Client: My target is the protein component of bacterial ribonuclease P: MLEKKNRLLKRKEFSYVFHRGKRFSTKLVVLNYTPTKLPQFRVGFSVSKKIGKAVIRNKVKRRMREIVRSLKNQINDQYNYVFVARAGIEVASYDEIKQSIVYCLEKCGLTKKEPN

The starting design is a 94-residue minibinder: GIKLTVSVKKEDEYLEVNIRARNNSREELEKLMKASLELYDKLVDEAEKKEGIEDFEHYFDVDAYIEGDILFIEFHLERNEKILNVIKKFIESL

Co-folded model of the target and the binder:
């Protein structure tokens, strides 16, 4: 489970990243991100009612959270992030969603670049 | 039956409400989880349609999961009188 220190728990912080962050879109997810002065990244997730009922939205959100947890050590700590689910994610495989999230992070230069 | 515990943690800007439901039957826990999330959906719909609060889930979020013989339902909500009043009115309407 993704630890609380890596979660956007304050509504104002979530809202800032969600509405004012730089944006990058893929087929399955949209990434919003903005610089932070915190010692480590925080992440939030948005799954619209268009994706499905709450049972489905809860499942999608949990899956995205687990993917980010699995990538924790590779994610640039100097930013906060909000991932927004797009239609189709509810029938996508775990690997497809993970590939989409990784793609967002790589294309935006948000992975850690420490060769040693 | 189902054994329920509820805890509330108050922070400056949000509340965490944690519900734990214990039962030996996985099937009963799954039924309860589904029913709880369906009720949450009804609240979200009413908040948007009757109260005009767009993206209500950003103010009042839920995370539900089963581990072992316990269903966890975790709510995270903004400490905001408008949000709290919407939830109260919904509960009172049941």
């Amino acid at each position: 489970m993704l630890e609380k220190k890596n979660r956007l728990l304050k509504r104002k912080e979530f809202s800032y990243v969600f509405h004012r962050g730089k944006r990058f879109s893929t087929k399955l997810v949209v990434l919003n991100y903005t610089p932070t002065k915190l010692p480590q990244f925080r992440v939030g997730f948005s799954v619209s009612k268009k994706i499905g009922k709450a049972v489905i939205r809860n499942k999608v959100k949990r899956r995205m959270r687990e993917i980010v947890r699995s990538l924790k050590n590779q994610i640039n700590d100097q930013y906060n992030y909000v991932f927004v689910a797009r239609a189709g994610i509810e029938v996508a495989s775990y690997d497809e969603i993970k590939q989409s999230i990784v793609y967002c992070l790589e294309k935006c230069g948000l992975t850690k670049k420490e060769p040693n | 039956g189902i054994k329920l515990t509820v805890s509330v943690k108050k922070e400056d800007e949000y509340l965490e409400v944690n519900i734990r439901a214990r039962n030996n039957s996985r099937e009963e826990l799954e039924k309860l989880m589904k029913a709880s999330l369906e009720l949450y959906d009804k609240l979200v719909d009413e908040a948007e349609k009757k109260e005009g609060i767009e993206d209500f889930e950003h103010y009042f979020d839920v995370d539900a999961y089963i581990e072992g013989d316990i269903l966890f339902i975790e709510f995270h909500l903004e400490r905001n009188e408008k949000i709290l009043n919407v939830i109260k009115k919904f509960i009172e309407s049941l």

How does it sit?

Consultant: Every structure and binding verdict here is computed, with no experiment behind it. The binder meets a strongly basic surface. On its first helix, L37 packs against target A54, V55 and N58, while D41, D45 and E48 pair with target R57 or K49. Its third strand runs past target N58, K61, R62 and R65. In a loop, binder H58 rests on target F14 and F18.

Client: The first step is E16K with E57D. Binder E16 forms a salt bridge with target K4, and E57 with target R57.

Consultant: The pair is predicted to diminish binding. The pose shifts, K16 finds no steady partner, and D57 only grazes target K61. A lysine probably suits this positive surface poorly, though either substitution could be responsible.

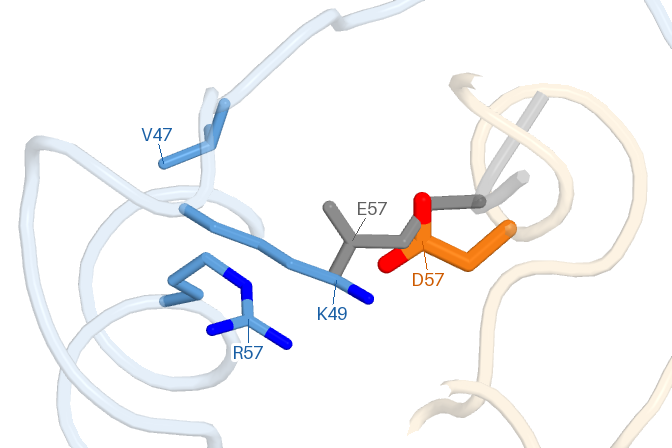
Binder E57D near target V47, K49 and R57, with the old side chain gray, the new one orange and target residues blue. Here and below, any dashes link polar atoms that lie close in one sampled model; the text follows the consensus of the predictions, so the two can differ.

Client: What about K34W and V44Y? K34 brushes target V55, and V44 packs against target K49.

Consultant: Predicted binding diminishes. Both aromatic rings merely repeat the old contacts, and binder E57 loses its salt bridge, so the bulk seems to add nothing useful.

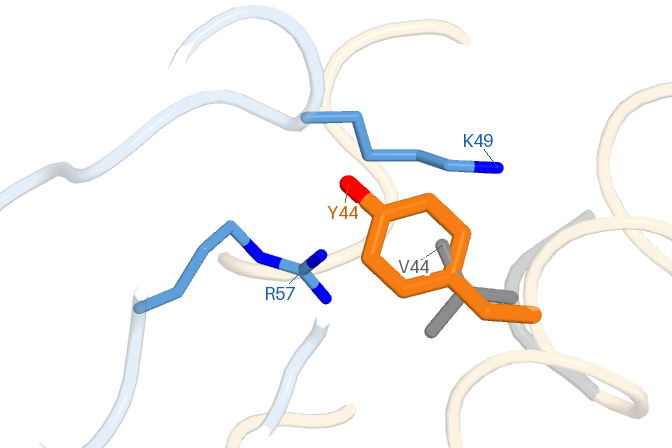
Binder V44Y beside target K49 and R57.

Client: Next come Y14E and E57D. Y14 lies against target L9, and E57 pairs with target R57.

Consultant: These are predicted to diminish binding. E14 packs on target K10 and R11 and hydrogen-bonds to the backbone of R11 and K12, but D57 only skims target V47 and S48. The gains may not repay the lost salt bridge and packing.

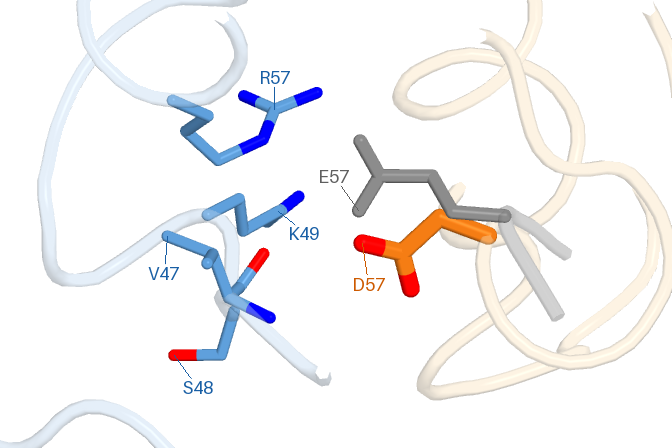
Binder E57D with target V47, S48, K49 and R57.

Client: And L37A with D41T? L37 covers target A54, V55 and N58. D41 touches target K53 and A54, hydrogen-bonds to the A54 backbone and pairs with R57.

Consultant: Binding is predicted to diminish sharply, and no reliable pose emerges. Removing a hydrophobic side chain and a charge together plausibly unseats the helix.

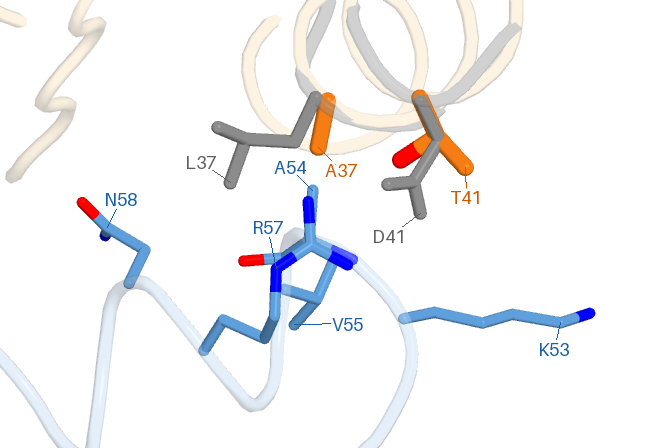
Binder L37A and D41T laid onto the earlier pose, by target K53, A54, V55, R57 and N58.

Client: How about Y59Q and A64F? Y59 packs against target R11, and A64 makes a backbone hydrogen bond with target N58.

Consultant: They are predicted to diminish binding. Both contacts survive, and F64 adds packing on N58. However, binder E13, D41 and V44 each lose some packing, perhaps because the larger ring alters the fit.

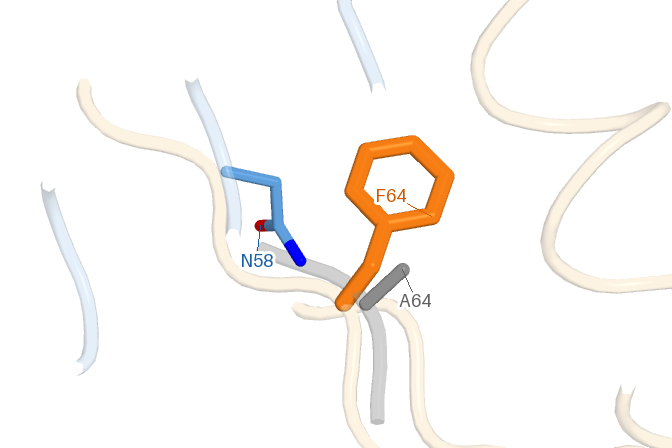
Binder A64F next to target N58.

Client: Take E13Y, E48V and A64V. E13 rests on target K10, E48 pairs with target K49, and A64 has that bond to N58.

Consultant: The prediction is diminished binding. Y13 touches target L9 and K10, and V64 keeps the backbone bond, but V48 has no lasting contact. Losing its salt bridge, along with binder D41's hydrogen bond, may explain the drop.

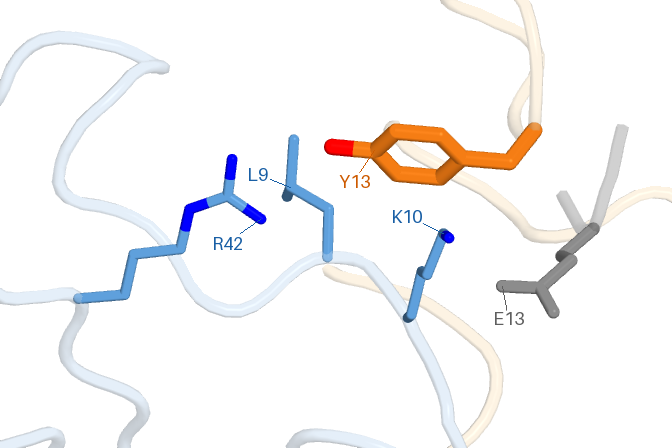
Binder E13Y with target L9, K10 and R42.

Client: What about D12E and Y65H? D12 has no steady contact, and Y65 packs against target M1 and R62.

Consultant: This step is predicted to boost binding, so both substitutions enter the parent sequence. H65 gives up M1 but hydrogen-bonds to R62 while still packing against it. That bond may help, although an indirect effect of E12, which still has no steady partner, cannot be excluded.

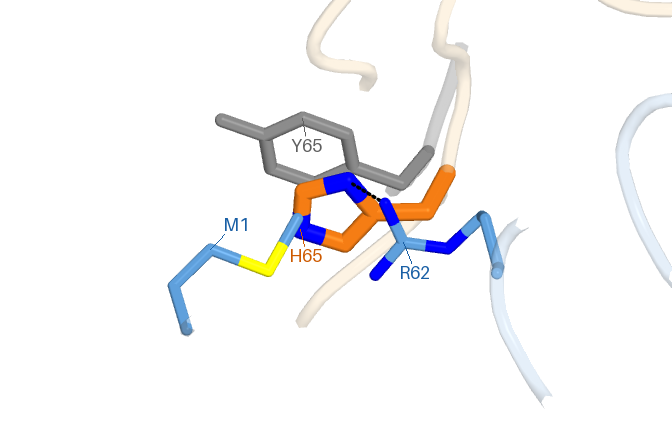
Binder Y65H near target M1 and R62.

Client: Suppose E16K and E57D return on this parent sequence, where E16 and E57 still pair with target K4 and R57.

Consultant: Here they are predicted to diminish binding greatly. D57 pairs with target K61, but K16 again lacks a partner, and binder H76 and E78 lose contacts with target L9 and R11. The charge reversal remains a suspect.

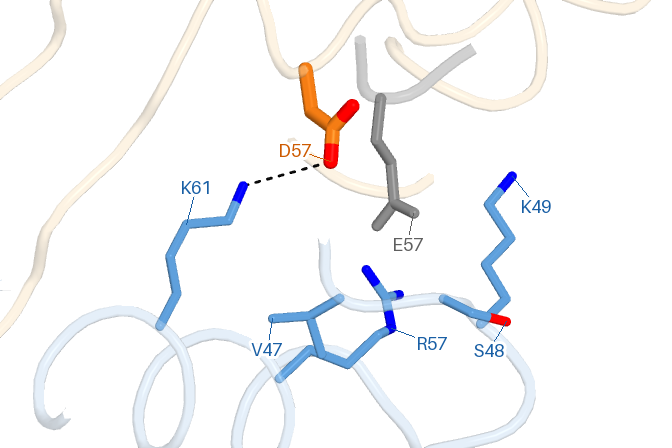
Binder E57D among target V47, S48, K49, R57 and K61.

Client: Now Y14D, E57D and H65Y. Y14 touches target L9, E57 pairs with target R57, and H65 bonds to target R62.

Consultant: Together they are predicted to boost binding, and all three pass into the parent sequence. D14 packs on target K10 and hydrogen-bonds to the R11 backbone. D57 now hydrogen-bonds with target R11, S46 and V47, and Y65 regains M1. Binder E11 and E13 also gain salt bridges to target K10 and K12. This polar network probably matters, but E57D also appears in steps that fare worse, so its value seems to depend on its companions.

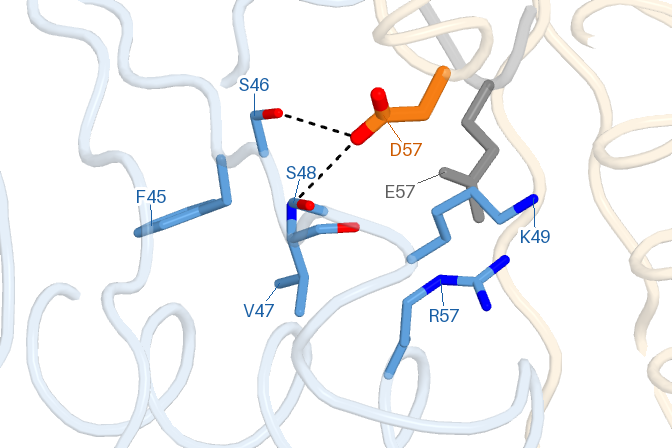
Binder E57D with target F45, S46, V47, S48, K49 and R57.

Client: What of I2P and L37F? I2 has no steady contact, while L37 sits on target A54, V55 and N58.

Consultant: Predicted binding diminishes steeply. P2 stays clear of the target and F37 touches the same patch, but the pose moves and binder E13 lets go of target K12. The ring may fit poorly, or proline may disturb the binder's fold.

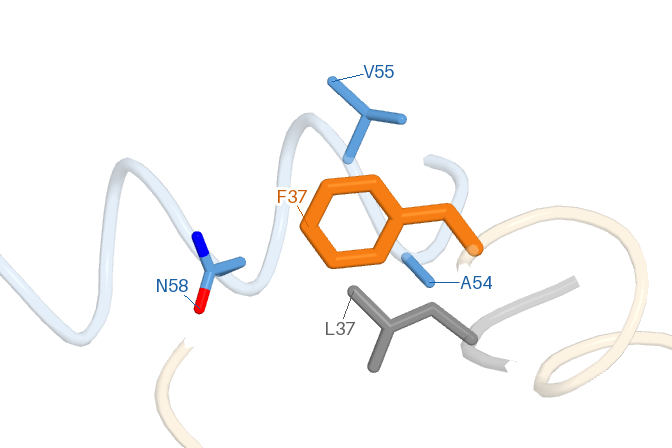
Binder L37F against target A54, V55 and N58.

Client: And L37M, V62F and E67D? L37 has that same patch, V62 makes a backbone hydrogen bond with target K61, and E67 grazes target M1.

Consultant: This combination is predicted to diminish binding substantially. M37 and F62 keep the old contacts, and D67 loses only a faint one. The contacts do not explain so large a drop.

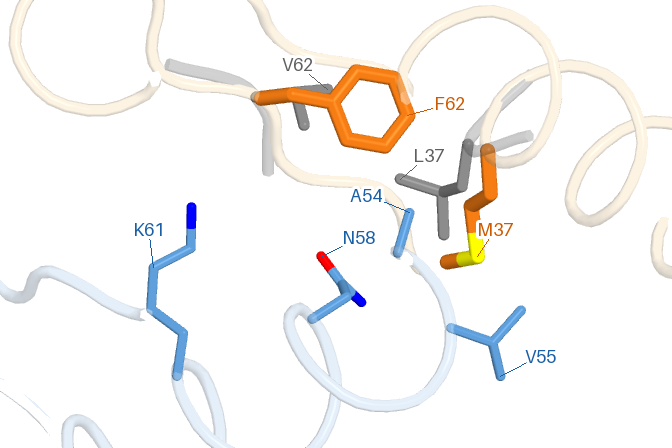
Binder L37M and V62F near target A54, V55, N58 and K61.

Client: Consider D41F and V44E. D41 holds target K53, A54 and R57, and V44 now just brushes target K49 and R57.

Consultant: Binding is predicted to diminish greatly. The pose shifts, with F41 packing on A54 and R57, and E44 touching K49 and taking over the R57 salt bridge. Phenylalanine cannot supply the hydrogen bond to A54, so moving the charge along the helix may be a poor replacement.

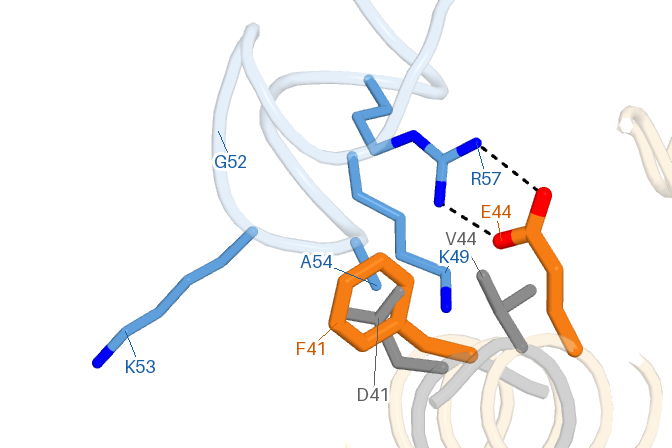
Binder D41F and V44E with target K49, G52, K53, A54 and R57.

Client: How about E11A, D57L and E78D? E11 pairs with target K10, D57 bonds to target R11, S46 and V47, and E78 packs against target R11 and K12.

Consultant: They are predicted to diminish binding severely, leaving no dependable pose. Two acids disappear and another is shortened, which likely undoes the polar network.

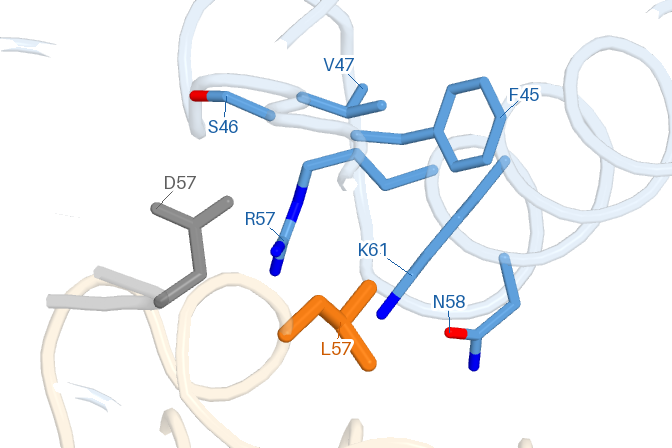
Binder D57L with target F45, S46, V47, R57, N58 and K61.

Client: Next are Y40W, V62H and E78W. Y40 skims target A54 and R57, V62 bonds to target K61, and E78 lies against target R11 and K12.

Consultant: Predicted binding diminishes markedly. W40 has no steady contact, H62 loses the backbone bond, and W78 keeps only R11. Binder D41 also loses its hydrogen bond, suggesting that the larger side chains disturb the seating.

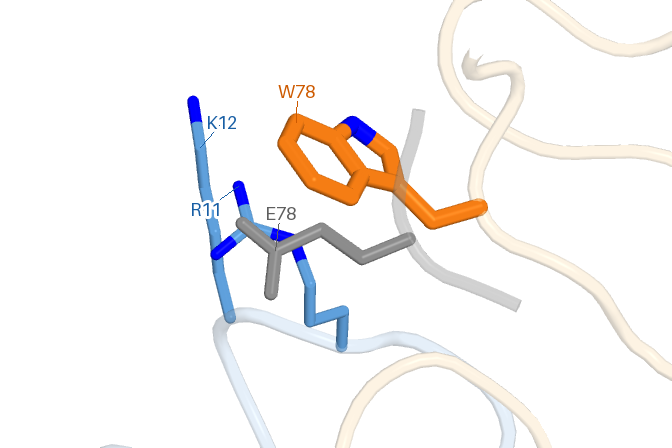
Binder E78W beside target R11 and K12.

Client: What about D45E, Y59E and H76I? D45 pairs with target K49, Y59 grazes target R11 and S15, and H76 packs on target L9.

Consultant: These are predicted to diminish binding heavily. With no trustworthy pose the cause is unclear, but extra negative charge is evidently no guarantee.

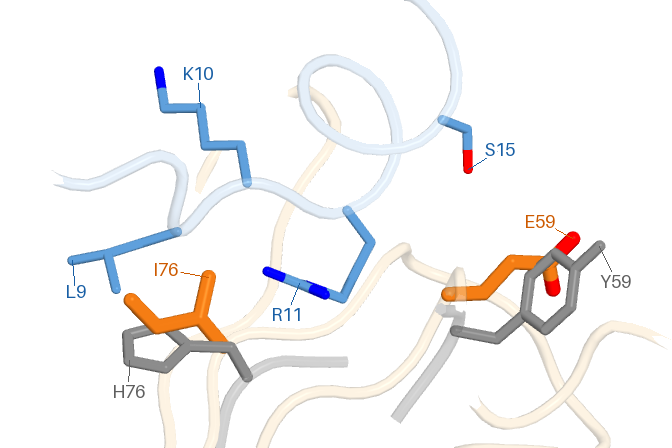
Binder H76I and Y59E laid onto the earlier pose, near target L9, K10, R11 and S15.

Client: And E13I with D55N? E13 packs and pairs with target K12, while D55 lightly touches target S48.

Consultant: The pair is predicted to diminish binding sharply. Neither new residue holds a contact, the pose shifts, and binder D14 and E16 lose their previous interactions. Removing these acids may release that edge of the interface.

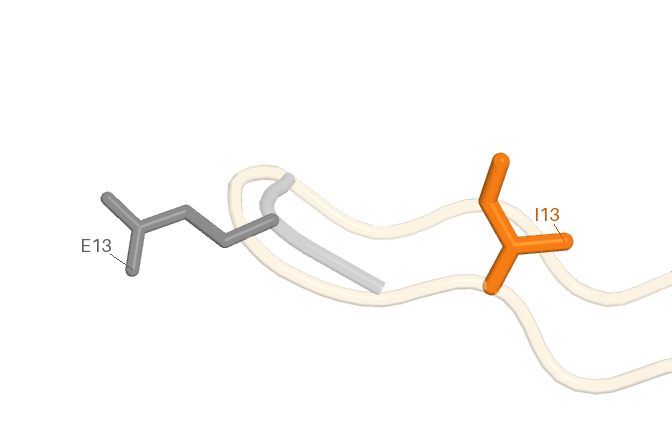
Binder E13I, with the old binder laid onto the new pose and no target residue close enough to draw.

Client: Which design is best overall?

Consultant: The parent sequence from the ninth step: GIKLTVSVKKEEEDLEVNIRARNNSREELEKLMKASLELYDKLVDEAEKKEGIEDFDHYFDVDAYIEGDILFIEFHLERNEKILNVIKKFIESL

It differs from the start by D12E, Y14D and E57D, with position 65 back to tyrosine. Its modelled interface is confident, and it is predicted to bind far better than the starting design.

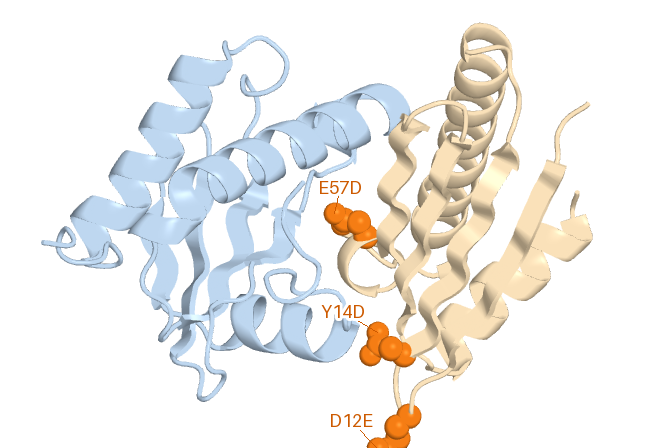
The final complex, with the target pale blue, the binder pale orange and side chains that differ from the start as orange spheres.

Client: So what does this target want?

Consultant: The predictions favor well-placed acids around a few packing contacts. Binder E11, E13 and E16 pair with target K10, K12 and K4. D41, D45 and E48 meet target R57 and K49, while D61 and D63 meet target K61, R62 and R65. Short aspartates at binder positions 14 and 57, present together, hydrogen-bond around target R11, S46 and V47.

For packing, they favor binder L37 on target A54, V55 and N58, H58 on target F14 and F18, and H76 on target L9. Binder V62 and A64 supply backbone hydrogen bonds, and position 65 accepts tyrosine or histidine.

They argue against reversing or removing the paired acids, replacing L37, and adding bulk along the first helix or at positions 62 and 64. Since substitutions always come in groups, these preferences are inferences from combinations.